Antibody Fv substitutions against a CbtA family toxin

The target is a TA system toxin CbtA family protein from Enterobacteriaceae.

Target sequence: MKKQPVSPNRTLSCCLSPADVWHTLLAYLLEKHYGLTLSDTPFSGKGAIQAYIDAGISLTEALNSIVEKYDLVRTDQGNV

Starting Fv, with each chain numbered sequentially: VH: QVQLKQSDAELVKPGASVKISCKASGYTSTTNIIHWVKQKPEQGLDWIGYILISNDKIKYNEKFKDKVTLTADKSSSTASMHLNSLTSEDSAVYFCKRGYNDVHYWGQGTTLTVSS VL: DILMTQSHKFMSTSVGDRVSITCKASQDVYSGLAWYQQKPGRSPKVLIYSASSRHTGVPDRFTGSGSGTDFTLTISNVQSEDLTDYFCQQLYSTPETFGVGTKLELK

The two are predicted to dock like this:
Amino acid sequence: MKKQPVSPNRTLSCCLSPADVWHTLLAYLLEKHYGLTLSDTPFSGKGAIQAYIDAGISLTEALNSIVEKYDLVRTDQGNV
Amino acid sequence: QVQLKQSDAELVKPGASVKISCKASGYTSTTNIIHWVKQKPEQGLDWIGYILISNDKIKYNEKFKDKVTLTADKSSSTASMHLNSLTSEDSAVYFCKRGYNDVHYWGQGTTLTVSS
Amino acid sequence: DILMTQSHKFMSTSVGDRVSITCKASQDVYSGLAWYQQKPGRSPKVLIYSASSRHTGVPDRFTGSGSGTDFTLTISNVQSEDLTDYFCQQLYSTPETFGVGTKLELK
């Protein structure tokens, strides 16, 4: 919880929510390592990400679940 | 916007093979997953499998593993589903789909009729 | 495989009413559930994703709720164009299975 910004959204537009951070990291990791865009996974959209956060699922668990679900293979090893 | 355009309806005889295609248009070149779905009248929808275009990874629903072969051509942004040894049980509408959640696209469907 | 059960294949309603369509998963799918509307001869249209999130352009009268194994699509103030087929899909694990659908009919 933030220490008090009152009209909390007016001066803090630069602050990322937990879902924003997850979106950025999952998108980066999936594309970099697997050649998969986030929009082609169940984590497309911040609402889906927030539901996983609310369920207490870690980012690592979420990433691994996508890798396992789709039997993904690292592509950055062949990307020389 | 992105569109998935499927090949035309097919009328074929039992024992034949058929190819159903799904072409993405209005999309960036990094299209990665195409899912396939079968819909029989009054029996609902079955998930067939997917193909991950970037590395040709394929996963089949075990129910369809011996019936279906999925392929993709990155250069034309086209995924294809090949059905072999057709029987009347294969008569259905077949859809391709991409994306999840708020970024979600379905093809228009391809009707396959297997008739003697 | 995760079985998705829609207990009513048909439901009768009237324009202006509220109706709730249910979907039950045989295993926990968390919030990995989508609701679709399908009109005859058309492709499915996603209404709700992640159990409760409304897809862009879907009217507010469509509401999704539930998590885990029990899910509900509620249509308030039913319109004549809503008298068609609805089905759920779990997107948690492969095969990404569907419910058999519920057809809304005019009472």

All structures and effects described here are computed predictions, assessed at the binding interface, and none has been measured.

The first variant has arginine in place of heavy Lys57 and tyrosine in place of light Glu96. In the starting design, the initial template, the lysine rests against target Asp71 and the glutamate forms a salt bridge with target Lys69. The pair is predicted to be damaging, and the complex cannot be placed reliably. Losing the salt bridge is a plausible cause, though the arginine may contribute.

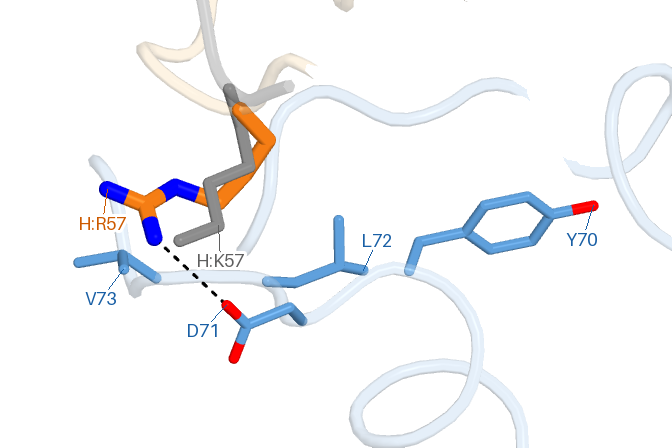
Arginine in place of heavy Lys57 near target Tyr70, Asp71, Leu72 and Val73, with the old side chain gray, the new one orange and the target blue. In every panel, a dashed line is a polar contact in that particular model; some don't hold up in repeat predictions, and the text doesn't count them.

Asparagine in place of heavy Tyr100 comes with proline in place of light Glu96, the partner of target Lys69. The tyrosine, in CDR-H3, lies along target Asp40, Thr41 and Pro42, hydrogen-bonds to Tyr70 and pairs its backbone with that of Ser39. The prediction is severely damaging, again with no dependable binding mode. A broad aromatic surface and a charge pair disappear together, and either loss could be responsible.

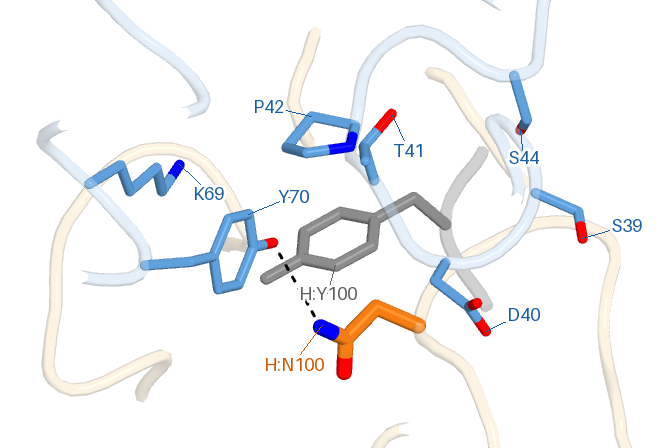
Asparagine in place of heavy Tyr100, with target Ser39 to Pro42, Ser44, Lys69 and Tyr70.

Tyrosine in place of light Ser53 alters a CDR-L2 position with no consistent target contact. It is predicted to be tolerated, with no real gain, so the template stands. The ring reaches target Gly47 and light Tyr30 meets target Ile57, but heavy Ser54 and Lys59 lose their hydrogen bonds to the target backbone. The gains and losses may simply cancel.

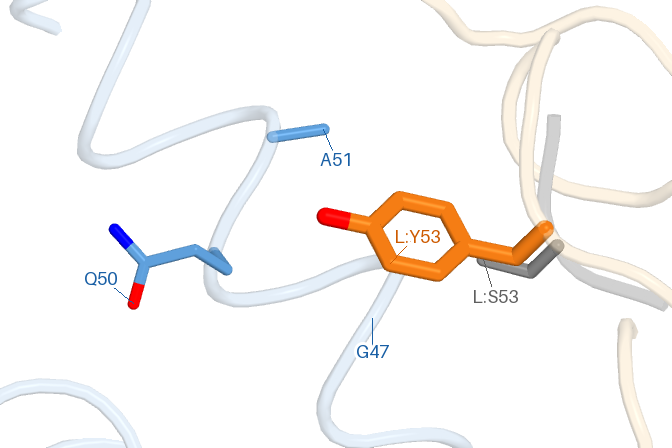
Tyrosine in place of light Ser53, beside target Gly47, Gln50 and Ala51.

Glycine in place of light Ser93 removes a CDR-L3 side chain that only grazes target Lys69. The predicted effect is neutral, and the serine stays. The glycine's backbone hydrogen-bonds to Lys69, which suggests that this loop can engage the lysine without a side chain here.

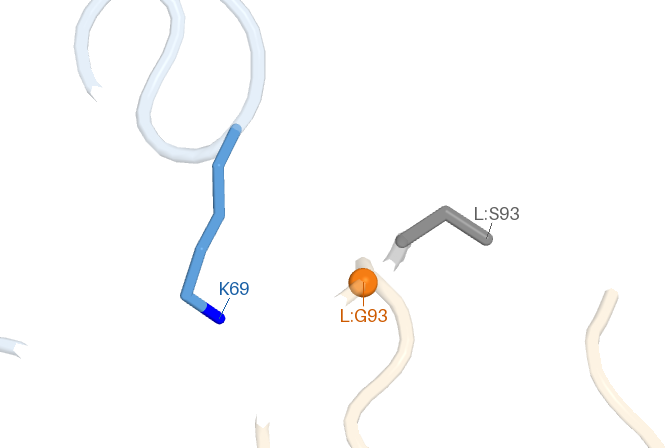
Glycine in place of light Ser93, next to target Lys69.

Next is proline in place of heavy Gly99, whose backbone hydrogen-bonds to target Asp40 from CDR-H3. This is predicted to be damaging, and the docking becomes uncertain. The position may need glycine's small size or backbone freedom, and proline also lacks the amide hydrogen that could be donated to an aspartate.

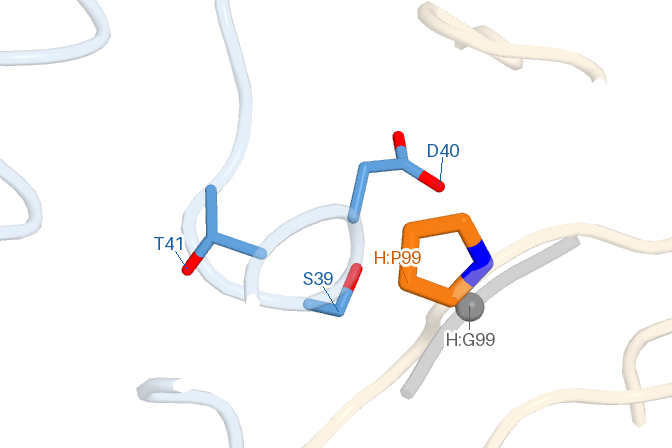
Proline in place of heavy Gly99, overlaid on the template's pose with target Ser39, Asp40 and Thr41.

Histidine in place of heavy Lys57 changes the CDR-H2 residue that leans on target Asp71. The variant is predicted to be tolerated but no better, and it is not carried forward. Histidine touches target Asp71 and Leu72 and hydrogen-bonds to the backbone of Tyr70 and Asp71. A full positive charge seems unnecessary here, and the added contacts bring no net benefit.

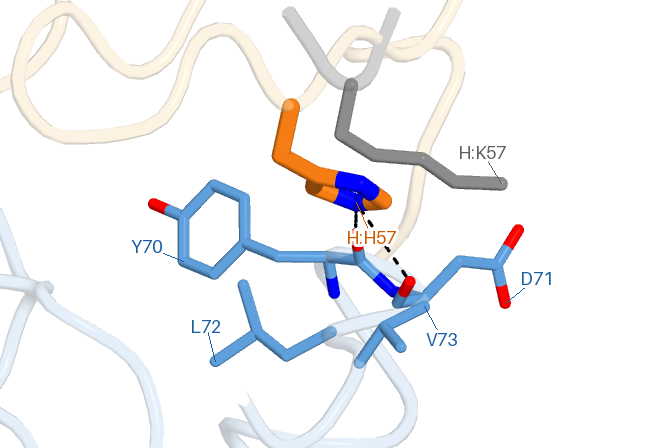
Histidine in place of heavy Lys57, with target Tyr70, Asp71, Leu72 and Val73.

Methionine in place of heavy Ile33 concerns a CDR-H1 residue nestled against target Leu36, Asp40 and Tyr70. It is predicted to be advantageous and becomes the template. Methionine keeps all three neighbors and adds a hydrogen bond from its backbone to Asp40. Heavy His35 and Lys59 now touch target Tyr70, and light Thr94 bonds to the backbone of target Lys69. A flexible, unbranched side chain probably fits this partly hydrophobic patch better than isoleucine, which branches close to the backbone.

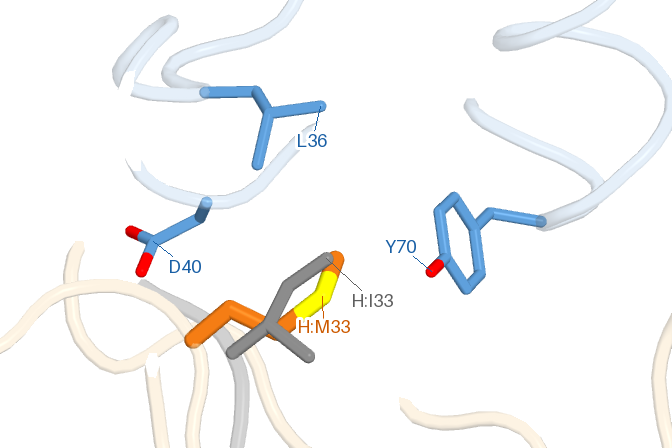
Methionine in place of heavy Ile33, among target Leu36, Asp40 and Tyr70.

Arginine in place of heavy Tyr50 is combined with glutamate in place of light Tyr92. The heavy tyrosine lies against target Tyr70 and hydrogen-bonds to its backbone, while the light one only brushes target Lys69. Together they are predicted to be strongly advantageous, and both join Met33 in the template. Arg50 stays against Tyr70 without the hydrogen bond, and Glu92 bonds to Lys69 through its own backbone. In CDR-H1, Thr28 gains contact with target Thr37, and Thr31 meets target Leu36 and pairs backbones with Thr37. Heavy His35, Asn55 and Lys59 each give up a contact.

Arginine can lie well against an aromatic ring, and an acidic residue suits the neighborhood of a lysine, but the benefit may come largely from the closer seating of CDR-H1. Neither substitution can be credited alone.

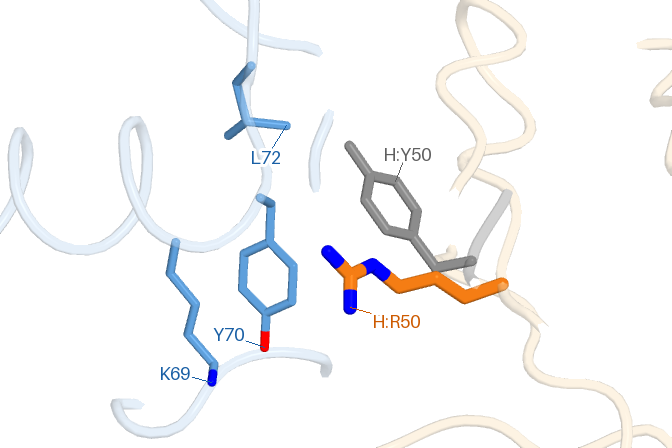
Arginine in place of heavy Tyr50, with target Lys69, Tyr70 and Leu72.

The next variant carries asparagine in place of heavy Leu52, which covers target Gly35 and Leu36, and aspartate in place of light Leu91, which has only marginal contact with target Lys69. It is predicted to be severely damaging. The Fv shifts, with Asn52 bonding to the backbone of target Asp71 and the Asp91 backbone to Lys69. Heavy Thr28 leaves target Thr37, and heavy Thr31 leaves target Glu31. Removing the hydrophobic cover from Leu36 may unseat the heavy chain, although the new charge could also be at fault.

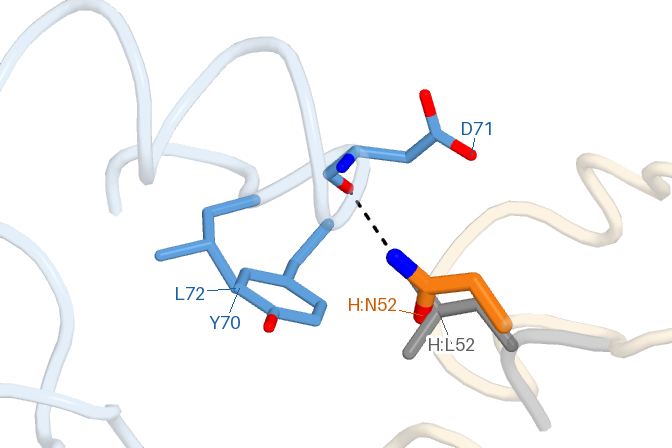
Asparagine in place of heavy Leu52 near target Tyr70, Asp71 and Leu72, with the template overlaid on the new pose.

Tyrosine in place of heavy Gly99, the backbone partner of target Asp40, is paired with arginine in place of light Tyr30, which has no regular contact. The combination is predicted to be very damaging and yields no trustworthy arrangement of the complex. Crowding at position 99 would agree with the proline result, but the arginine's share is unknown.

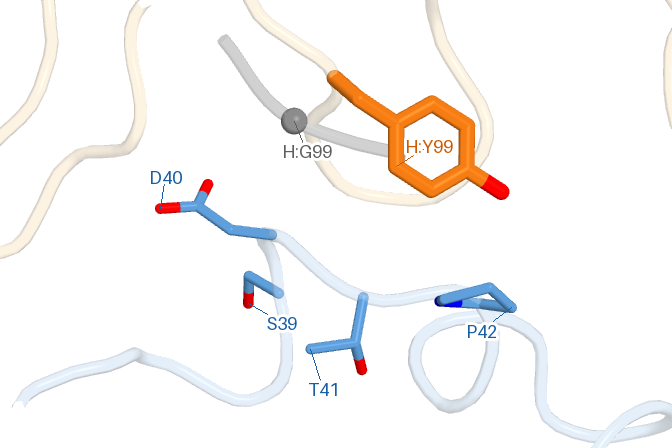
Tyrosine in place of heavy Gly99, with target Ser39, Asp40, Thr41 and Pro42.

Serine in place of heavy Thr31 accompanies tyrosine in place of heavy Arg50, the neighbor of target Tyr70. The threonine hydrogen-bonds to target Glu31 and Thr37 and fits against Glu31, Gly35 and Leu36. A strongly damaging effect is predicted. Tyr50 recovers its original bond to the Tyr70 backbone, but the Fv moves and Ser31 only skims target Thr37, Ser39 and Asp40. Heavy Thr30 and Asn32 form new bonds as other CDR-H1 contacts break. Threonine's methyl group may help hold this loop in register, though the loss of Arg50 could equally explain the result.

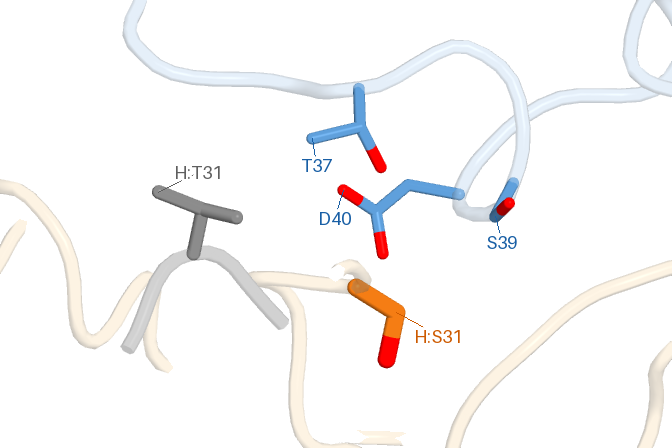
Serine in place of heavy Thr31 near target Thr37, Ser39 and Asp40, with the template overlaid on the new pose.

Isoleucine in place of heavy Met33 restores the starting residue where methionine contacts target Leu36, Asp40 and Tyr70. On this template it is predicted to be severely damaging. Isoleucine keeps Leu36 and Tyr70 but loses Asp40, and the heavy Thr28 contact with target Thr37 and the heavy Thr31 contacts with target Glu31 disappear. A new salt bridge from heavy Arg50 to target Asp71 does not compensate. This single reversal confirms the preference for methionine, which appears to help seat the whole loop.

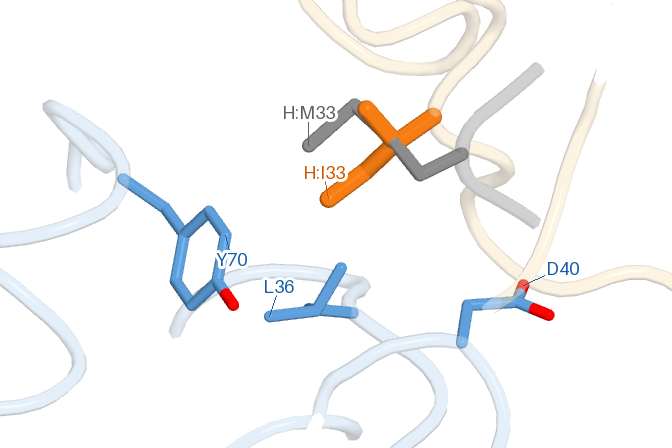
Isoleucine in place of heavy Met33, among target Leu36, Asp40 and Tyr70.

Isoleucine in place of light Gly32 adds bulk at a CDR-L1 position with no lasting target contact. The substitution is predicted to be damaging. It finds a largely hydrophobic patch of target Pro42, Phe43, Ala48 and Tyr52, and heavy Arg50 and Asn101 gain contacts. However, the Fv shifts, and heavy Thr28 and Thr31 part from target Thr37 and Glu31, respectively. The new patch seems to be reached at the expense of a more valuable one.

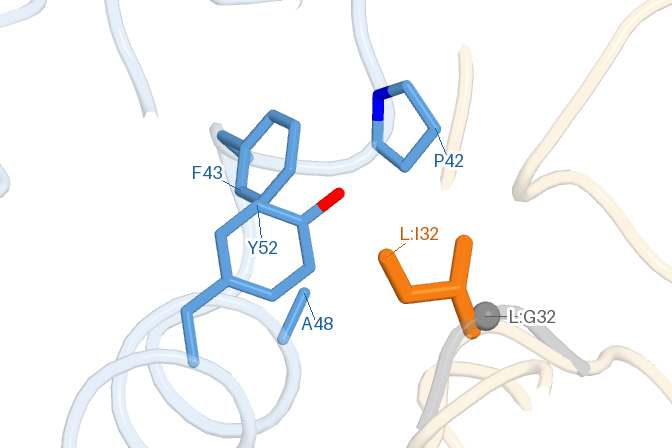
Isoleucine in place of light Gly32 by target Pro42, Phe43, Ala48 and Tyr52, with the template overlaid on the new pose.

Serine in place of heavy Tyr100 and glycine in place of heavy Asn101 shrink neighboring CDR-H3 residues. The tyrosine spans target Asp40 to Pro42 and bonds through its backbone to Ser39 and Ser44, while the asparagine bonds to the Pro42 backbone. The outcome is predicted to be highly damaging. In a shifted complex, Ser100 touches Pro42 and pairs backbones with Asp40, Gly101 makes only faint contact, and heavy Asp102 takes over the bonds to Ser39 and Ser44. The same CDR-H1 contacts are lost. Backbone bonds apparently cannot replace the surface that these side chains supply.

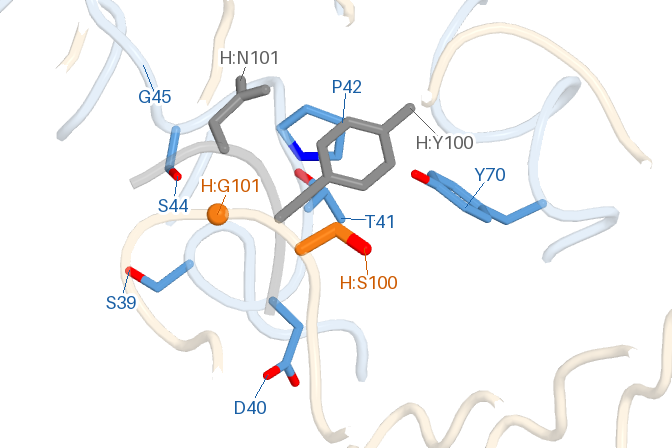
Serine in place of heavy Tyr100 and glycine in place of heavy Asn101, with target Ser39 to Pro42, Ser44, Gly45 and Tyr70.

Glycine in place of heavy Ser54 removes a CDR-H2 side chain that touches target Gly35 and hydrogen-bonds to its backbone. Prediction marks this as severely damaging. Gly54 is left just within reach of target Thr75, and heavy Thr28 and Thr31 again lose contacts, despite gains by heavy Lys57 and Asn101. In this template, the small hydroxyl side chain probably helps hold the target loop beside CDR-H1.

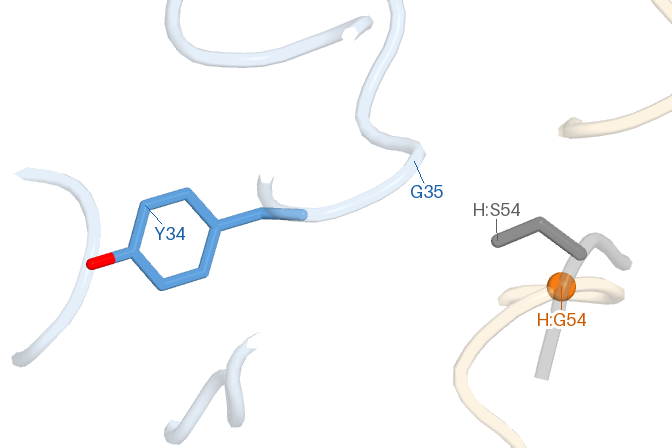
Glycine in place of heavy Ser54, beside target Tyr34 and Gly35.

Threonine in place of heavy Ser54 and alanine in place of heavy Gly99 each add a methyl group, at residues that bond to target Gly35 and Asp40, respectively. This variant is predicted to be very damaging, and its position on the target is unresolved. One or both sites may be too tight for even so small an addition.

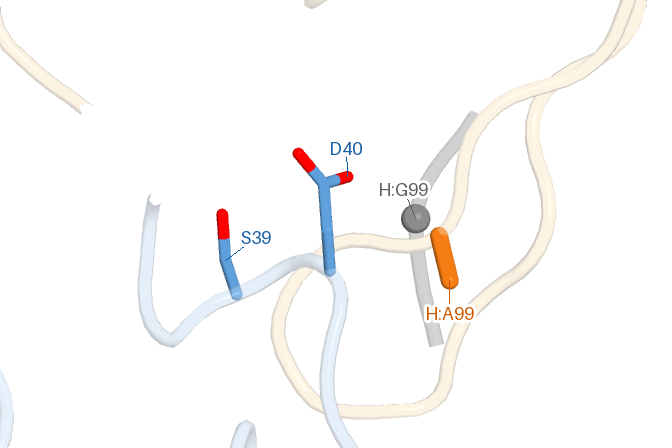
Alanine in place of heavy Gly99, overlaid on the template's pose with target Ser39 and Asp40.

Aspartate in place of heavy Thr31 comes with tyrosine in place of heavy Ser54. Both original residues touch target Gly35, and the threonine also bonds to Glu31 and Thr37. The two are predicted to be severely damaging, with no reliable model of the complex. Aspartate could repel target Glu31 and tyrosine could crowd Gly35, but their effects cannot be separated.

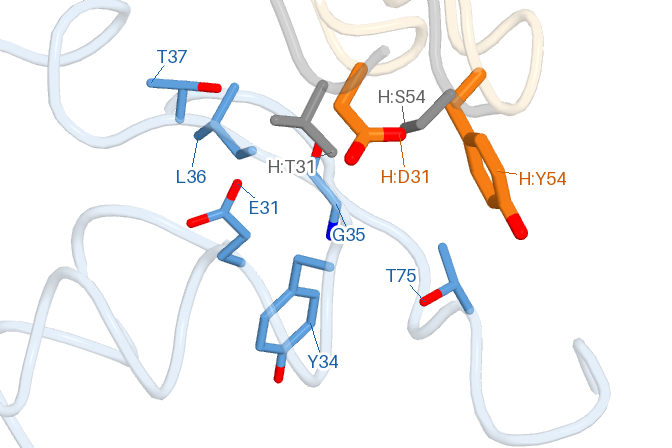
Aspartate in place of heavy Thr31 and tyrosine in place of heavy Ser54, with target Glu31, Tyr34 to Thr37 and Thr75.

The best design is the template with heavy Met33, heavy Arg50 and light Glu92. It is predicted to be far better than the start, and its interface is modelled with confidence.

Final sequences: VH: QVQLKQSDAELVKPGASVKISCKASGYTSTTNMIHWVKQKPEQGLDWIGRILISNDKIKYNEKFKDKVTLTADKSSSTASMHLNSLTSEDSAVYFCKRGYNDVHYWGQGTTLTVSS VL: DILMTQSHKFMSTSVGDRVSITCKASQDVYSGLAWYQQKPGRSPKVLIYSASSRHTGVPDRFTGSGSGTDFTLTISNVQSEDLTDYFCQQLESTPETFGVGTKLELK

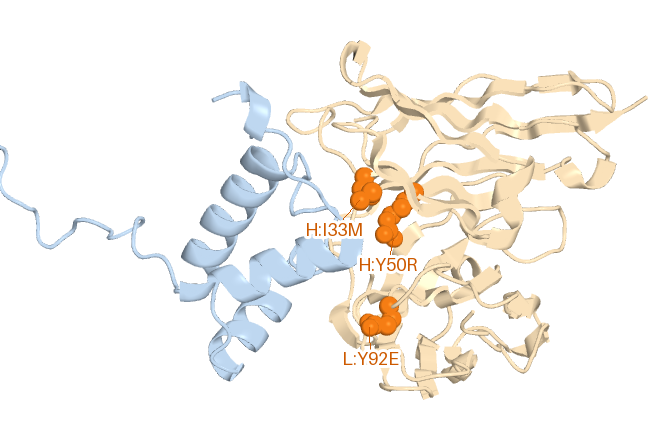
The final complex, with the target pale blue, the Fv pale orange and the side chains that differ from the start as orange spheres.

The predictions favor a binder whose heavy chain grips the target loop from Gly35 to Ser44, along with nearby Glu31 and Tyr70. The clearest preferences are flexible, hydrophobic methionine at heavy 33, against target Leu36, Asp40 and Tyr70, and small, polar serine at heavy 54, against the Gly35 backbone. Glycine is favored at heavy 99, where it joins heavy Asn32, Met33 and Arg98 around target Asp40. Paired substitutions give less direct support to threonine at heavy 31, hydrophobic leucine at heavy 52, and an aromatic residue at heavy 100 followed by asparagine. Heavy Arg50 and light Glu92, facing target Tyr70 and Lys69, are best kept together.

Heavy 57 and light 53 and 93 allow some variation, at least on the starting design. The predictions disfavor added bulk at heavy 99 or light 32, and both variants that replace acidic light Glu96 also fare poorly. Above all, they disfavor new contacts that pull heavy Thr28 away from target Thr37 and heavy Thr31 away from target Glu31, a loss that recurs among the damaging variants.